User: The target is Structural maintenance of chromosomes protein 3 from rosids, possibly just one domain of it.

Target sequence: MFFPLIQVEEARTKVSETSTRMYNSVLEAHEKSKDLDKTYKDLTKDVQGLNKEKESTDKQRSEAIQKRTQLELDDKDLREKMSVNIKAKEDAAKQLEILQREIQDSTEELHKITPLYDEKVIEEKEISKGYVCRTIYHLNNYKRHVYILHFRIMEREKQLSILYQKQGRATQFSSKASRDKWLQKEIDDLERVRSSNMVQVTILNDLFCNLTDWEDQIKLHHLHDKLVIFVVKL

Starting minibinder: SLFRRLLRRLRRLSGGTRDKRLLAAEITVFTVAIVKKIFRRGGNSDDPEEKRKAKRQAKAIIKRGIRLIQLL

Model: All the structures and binding outcomes here are computational estimates, and none has been measured.

User: The binder's Val29 rests against target Leu227 and Val228, Phe39 against Leu211, Glu215 and Leu220, and Lys59 against Phe208 and Leu211. Does V29M/F39Y/K59R compromise recognition of the target?

Model: Yes, predicted recognition suffers, so the starting design remains the current lead. The variant has no reliable placement on the target. Each change enlarges a side chain at a largely hydrophobic surface, so crowding is plausible, but none can be blamed individually.

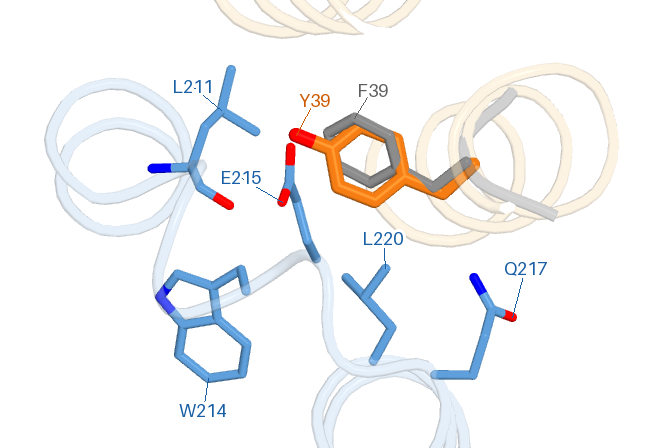
F39Y is overlaid on the earlier pose near target Leu211, Glu215 and Leu220, with the old side chain gray, the new one orange and target residues blue. Each close-up shows one of several predicted models, with close polar atoms joined by dashes; the text follows the consensus of the predictions, so the two can differ.

User: Leu2 and Arg8 in the binder's first helix, and Arg41 in its second, make no lasting target contact. How would L2R/R8I/R41Y change the interaction?

Model: It likely wouldn't change it, and the starting design stays. The binder repositions and Tyr41 meets target Tyr117, while Arg2 and Ile8 remain unengaged. That aromatic contact outside the main site brings no evident gain.

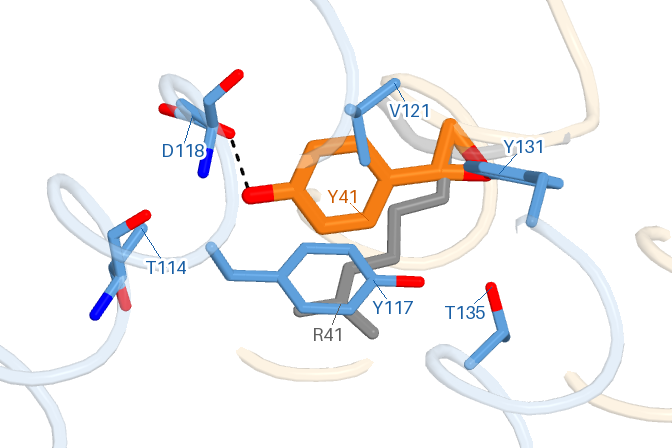
R41Y is shown with target Thr114, Tyr117 and Asp118.

User: In the binder's third helix, Ile66 lies against target Leu204 and Asn205, and Gln70 grazes Val201. Say what I66M/Q70L does to the interaction.

Model: It tightens the predicted interaction, making this the current lead. In an adjusted pose, Met66 keeps the old contacts and reaches target Val201, which Leu70 also presses against. A flexible methionine and a leucine replacing a polar amide probably cover this nonpolar spot better, though their contributions aren't separated.

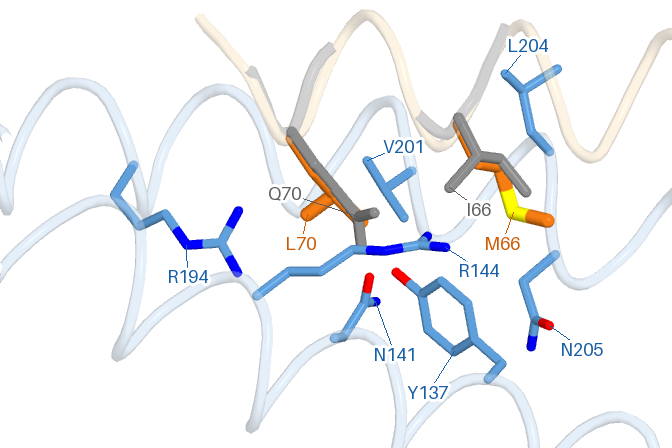
I66M and Q70L appear with target Val201, Leu204 and Asn205.

User: At the start of the binder's second helix, Thr17 touches target Val193, Arg18 brushes Leu234, and Arg21 touches Ser196. Does T17P/R18E/R21I make a better or a worse binder?

Model: A better binder, by prediction, and it becomes the current lead. The pose moves: Pro17 sits against target Asp189, Glu18 forms a salt bridge with Arg192, and Ile21 nestles among Arg192, Val193, Ser196 and Leu234. Removing positive charge near Arg192 and adding hydrophobic contact may both help, and proline is often comfortable at a helix's beginning.

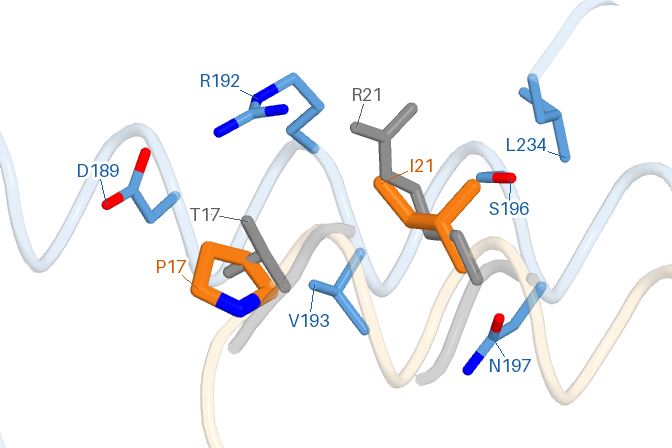
R21I and T17P are drawn with target Asp189, Arg192, Val193, Ser196 and Leu234.

User: Binder Leu22 leans on target Leu234, and Lys63 on Phe208. Tell me if L22R/K63R compromises binding.

Model: No, predicted binding is intact but no better, so the current lead stands. With some repositioning, Arg22 keeps the Leu234 contact and hydrogen-bonds to the backbone of target Val231 and Leu234. Arg63 still rests on Phe208. Exposed hydrogen bonds compete with water, which may limit their value.

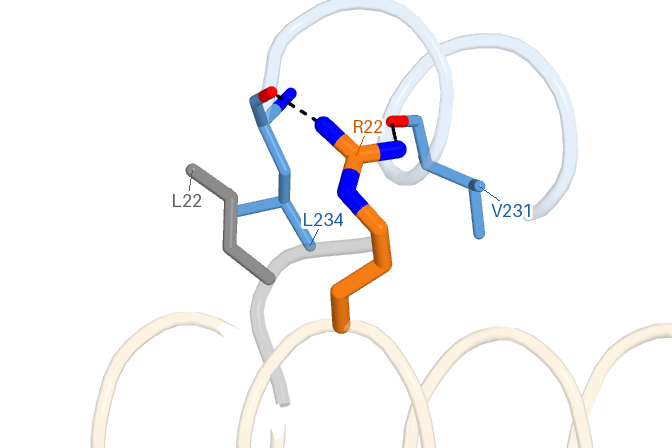
L22R is shown beside target Val231 and Leu234.

User: Binder Pro17 contacts target Asp189, Ala25 sits against Phe230, and Arg52 has no regular partner. Should P17R/A25T/R52N go into the affinity-maturation round?

Model: No; it is predicted to undermine binding severely, and it is dropped. No dependable bound arrangement emerges. Threonine's branch may crowd target Phe230, and Arg17 could be repelled by Arg192, but the changes can't be disentangled.

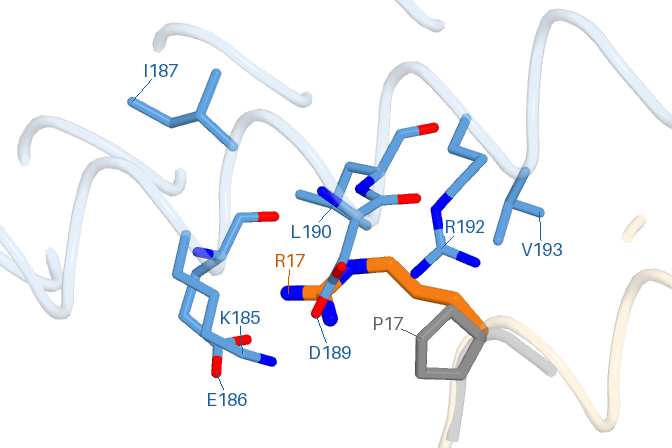
P17R is overlaid on the earlier pose near target Asp189, Arg192 and Val193.

User: Binder Glu18 pairs with target Arg192. Thr28 hydrogen-bonds to Gln200 and touches Leu204 and Leu227, while Lys36 lies against His221 and hydrogen-bonds to it. Does E18L/T28V/K36E compromise recognition?

Model: Yes, modelled recognition is badly compromised, and the current lead is kept. The complex becomes too uncertain to read new contacts. Leucine cannot make the salt bridge, valine lacks threonine's hydroxyl, and glutamate reverses the charge facing target His221. Disturbing these polar pairings together probably explains the loss.

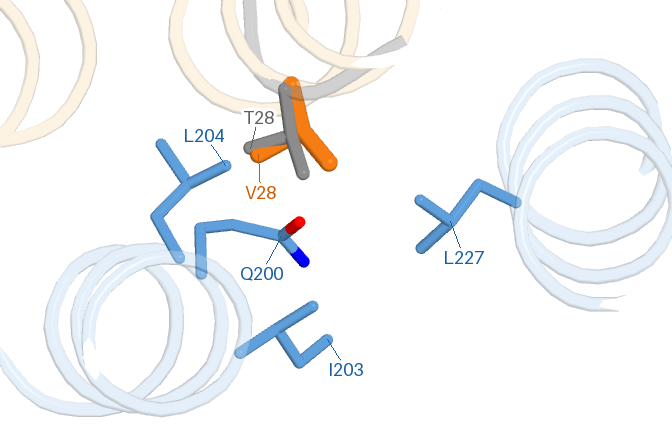
T28V is overlaid on the earlier pose among target Gln200, Ile203, Leu204 and Leu227.

User: Binder Ala25 meets target Phe230, Phe39 covers Leu211, Glu215 and Leu220, and Lys59 lies along Phe208 and Leu211. How would A25S/F39M/K59E change the interaction?

Model: It would weaken it greatly in the prediction, so it isn't kept. The binder shifts, Ser25 only skims target Phe230 and its neighbors, and Met39 loses Leu211, although Glu59 retains the old contacts. Binder Lys55 also loses its salt bridge to Glu215, and Ile21 leaves Leu234. Poorer nonpolar coverage and an added negative charge near Glu215 could both contribute.

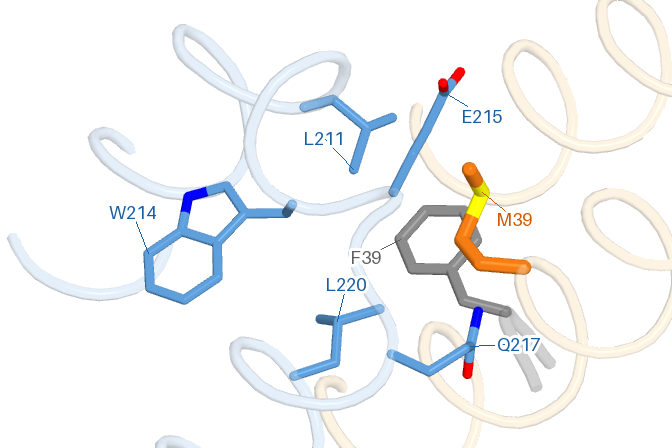
F39M appears with target Leu211, Trp214, Glu215 and Leu220.

User: Binder Leu10 has no stable target contact, Leu22 rests on target Leu234, and Arg40 just reaches Gln217. Say what L10V/L22R/R40A does to the interaction.

Model: It tightens the computed interaction and becomes the current lead. Arg22 again touches target Leu234 and hydrogen-bonds to the backbone there and at Val231. Val10 stays off the interface, and Ala40 remains marginal at Gln217. Since L22R made the same bonds alongside K63R without a gain, the contacts alone don't explain this result.

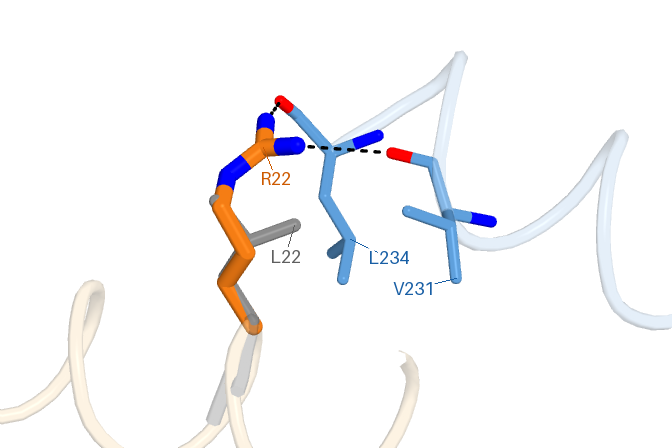
L22R is drawn next to target Val231 and Leu234.

User: Binder Ala24 lightly touches target Asn197 and Gln200, while Lys51 and Lys53 have no consistent partners. Is A24G/K51R/K53R a better or a worse binder?

Model: Neither; predicted binding stays comparable, and the current lead holds. Gly24 only brushes target Gln200, and neither arginine engages. Target Arg192 trades its contact with binder Pro17 for one with Ile21. The alanine's methyl group apparently contributes little, and the other changes preserve charge.

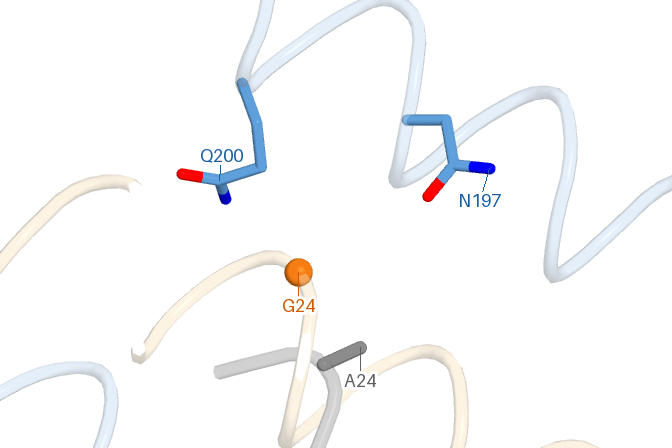
A24G is shown with target Asn197 and Gln200.

User: Binder Pro17 now touches target Asp189 and Arg192, and Met66 lies across Val201, Leu204 and Asn205. Tell me if P17T/M66K compromises binding.

Model: Yes, predicted binding falls sharply, and the variant is discarded. It finds no convincing docked position. Earlier designs accommodated Thr17, so suspicion falls more on Lys66, which would put a charge against target Val201 and Leu204. That remains an inference, since both changes came together.

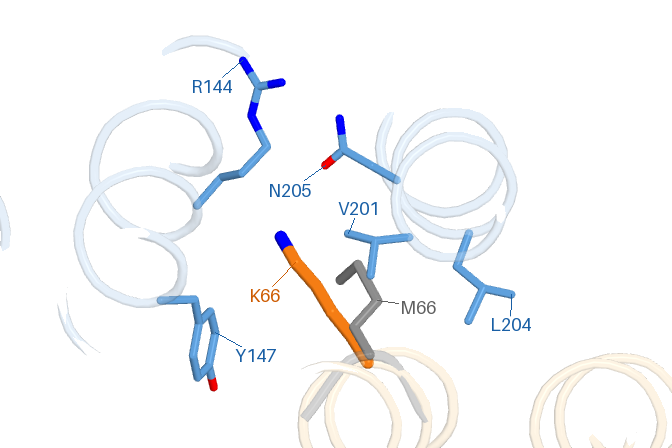
M66K is overlaid on the earlier pose near target Val201, Leu204 and Asn205.

User: Binder Ile34 makes no sustained target contact. Lys63 rests on target Phe208, close to the similarly charged Lys143. Should I34A/K63R go into affinity maturation?

Model: It's optional; predicted binding seems unaffected, so the current lead stays. Ala34 remains unengaged, and binder Pro17 loses target Arg192. Arg63 keeps Phe208 without the close approach to Lys143, which suggests that repulsion costs little.

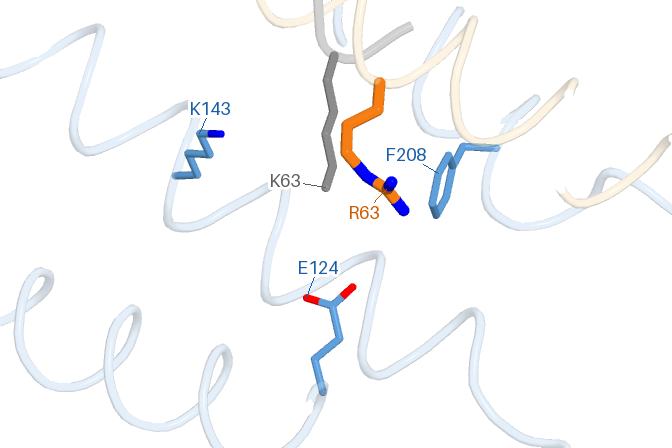
K63R appears with target Glu124, Lys143 and Phe208.

User: Binder Leu13 sits in a loop with no steady partner, and Lys63 is still against target Phe208 near Lys143. Does L13V/K63R compromise recognition?

Model: No, recognition is expected to be unaffected, and the current lead is retained. Val13 doesn't engage, and Arg63 lies on target Phe208. Lysine and arginine both have hydrocarbon stems that can rest on an aromatic ring, which may make them interchangeable here.

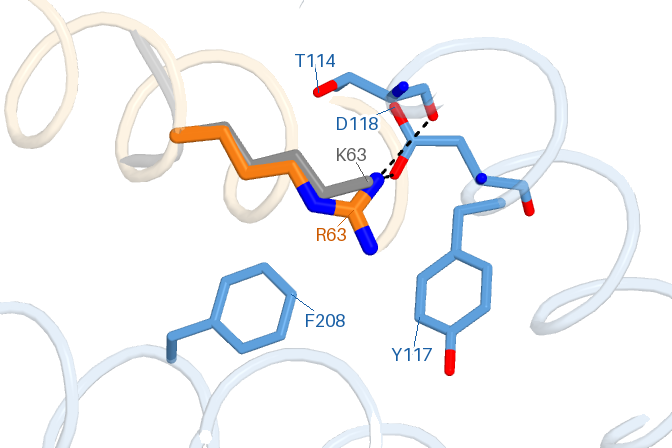
K63R is drawn with target Thr114, Tyr117, Asp118 and Phe208.

User: Binder Asp19 and Leu71 lack persistent target contacts, unlike Lys63 on target Phe208. How would D19A/K63R/L71Q change the interaction?

Model: It likely wouldn't, and the changes aren't carried forward. Ala19 and Gln71 stay clear of the target. Arg63 adds target Tyr131 to its Phe208 contact, while binder Pro17 loses Arg192. The Tyr131 contact is absent from the other Arg63 variants so far and may be incidental.

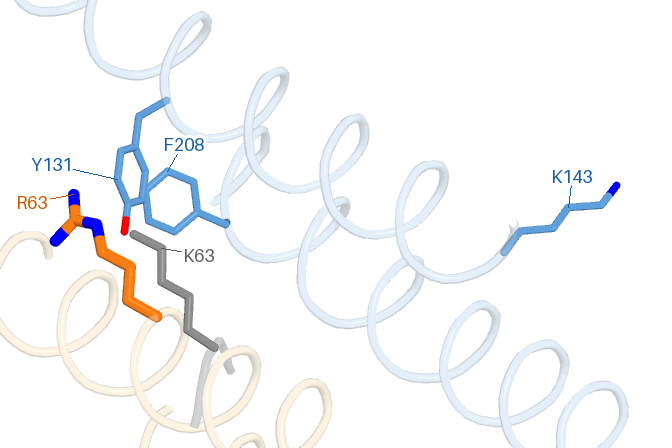
K63R is shown with target Tyr131, Lys143 and Phe208.

User: Binder Glu50, in the third helix, has no regular target contact, and Lys63 leans on target Phe208. Say what E50A/K63R does to the interaction.

Model: Nothing notable; the modelled interaction holds, as does the current lead. Ala50 finds no partner, and Arg63 again meets target Phe208. Losing a charge off the interface seems to matter little here.

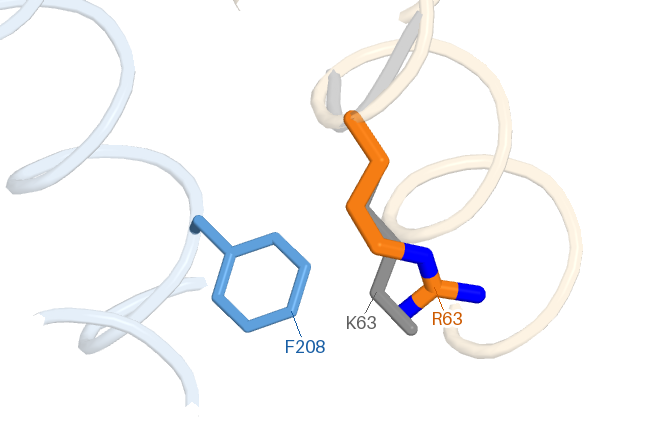
K63R appears beside target Phe208.

User: Binder Ile21 contacts target Val193, Ser196 and Leu234, Ile69 contacts Asn197, Gln200 and Val201, and Leu71 is unengaged. Does I21Q/I69L/L71W make a better or a worse binder?

Model: A much worse binder, as predicted, so it is set aside. In a displaced pose, Gln21 touches target Arg192 and Ser196 but loses Val193 and Leu234. Leu69 loses Asn197, Trp71 gains nothing, and binder Met66 and Leu70 both come off Val201. A polar group at position 21 and altered branching at 69 probably loosen neighboring hydrophobic patches together.

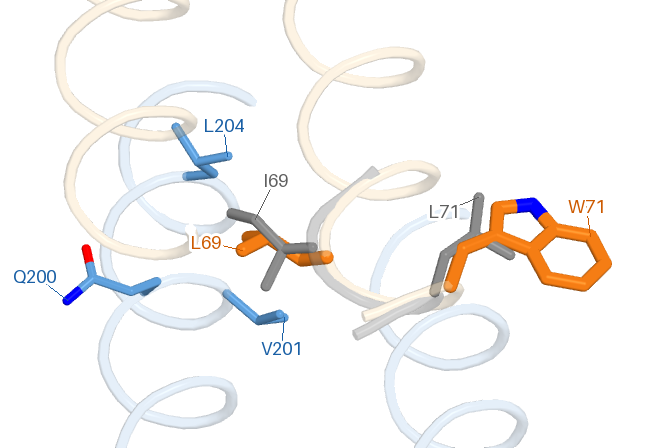
I69L and L71W are shown with target Gln200, Val201 and Leu204.

User: Midway along the binder's second helix, Val29 sits against target Leu227 and Val228, and Val32 against Leu223, His224 and Leu227. Tell me if V29P/V32I compromises binding.

Model: Yes, predicted binding is heavily compromised, and the current lead remains. Pro29 and Ile32 retain only target Leu227. Farther along, binder Pro17 loses Arg192, Ile21 loses Leu234, and Arg22 loses its bond to Val231. A mid-helix proline breaks backbone hydrogen bonding and may distort this whole stretch, though the larger isoleucine could also fit poorly.

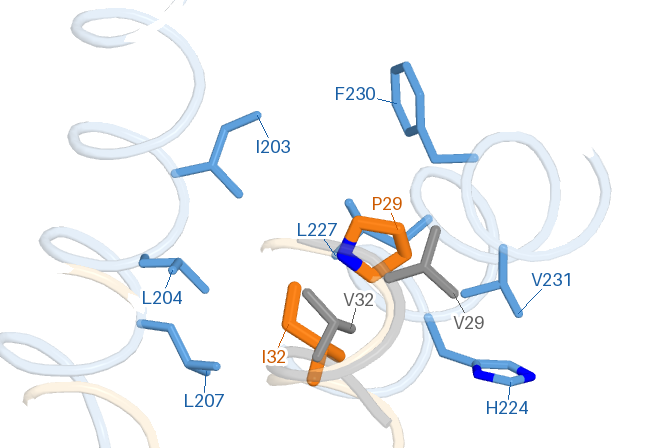
V32I and V29P are drawn with target Leu204, His224, Leu227 and Val231.

User: Which design comes out best overall?

Model: The one combining I66M/Q70L, T17P/R18E/R21I and L10V/L22R/R40A. It is predicted to bind far better than the starting design, with a confidently modelled interface.

Final sequence: SLFRRLLRRVRRLSGGPEDKIRLAAEITVFTVAIVKKIFARGGNSDDPEEKRKAKRQAKAIIKRGMRLILLL

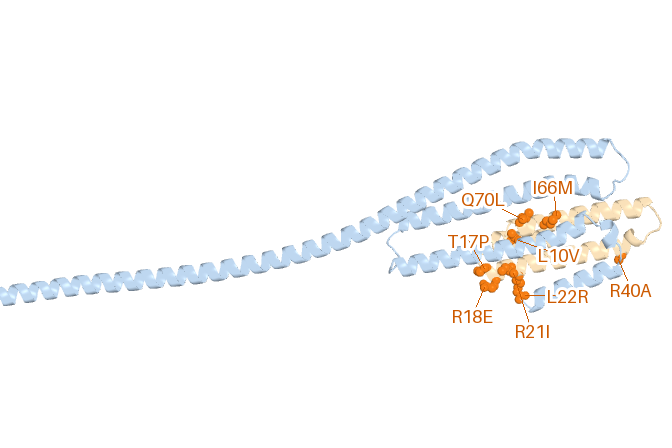
The whole final complex has the target in pale blue, the binder in pale orange, and side chains that differ from the start as orange spheres.

User: What does this target want from a binder?

Model: The predictions favor nonpolar coverage by the binder's second and third helices, though most changes were grouped, so single-position preferences are inferred. Keep a small Ala25 against target Phe230, compact Val29 and Val32 around Leu227, Val35 on Leu207, and aromatic Phe39 over Leu211 and Leu220. Binder Ile62, Met66, Ile69 and Leu70 cover the target's strip from Val201 to Phe208, and Ile21 bridges Val193 and Leu234.

They also favor matched polar partners: binder Glu18 with target Arg192, Thr28 with Gln200, Lys36 with His221, and Lys55 with Thr212 and Glu215. Proline suits the helix start at position 17, and Arg22 can reach the target's terminal backbone. Binder position 63 accepts lysine or arginine against target Phe208, with Lys59 alongside.

They argue against a mid-helix proline, extra bulk at the snug central positions, charged or polar replacements at binder positions 21 and 66, and stripping the polar pairings. Positions off the interface generally tolerate change, but seldom accompany a predicted gain.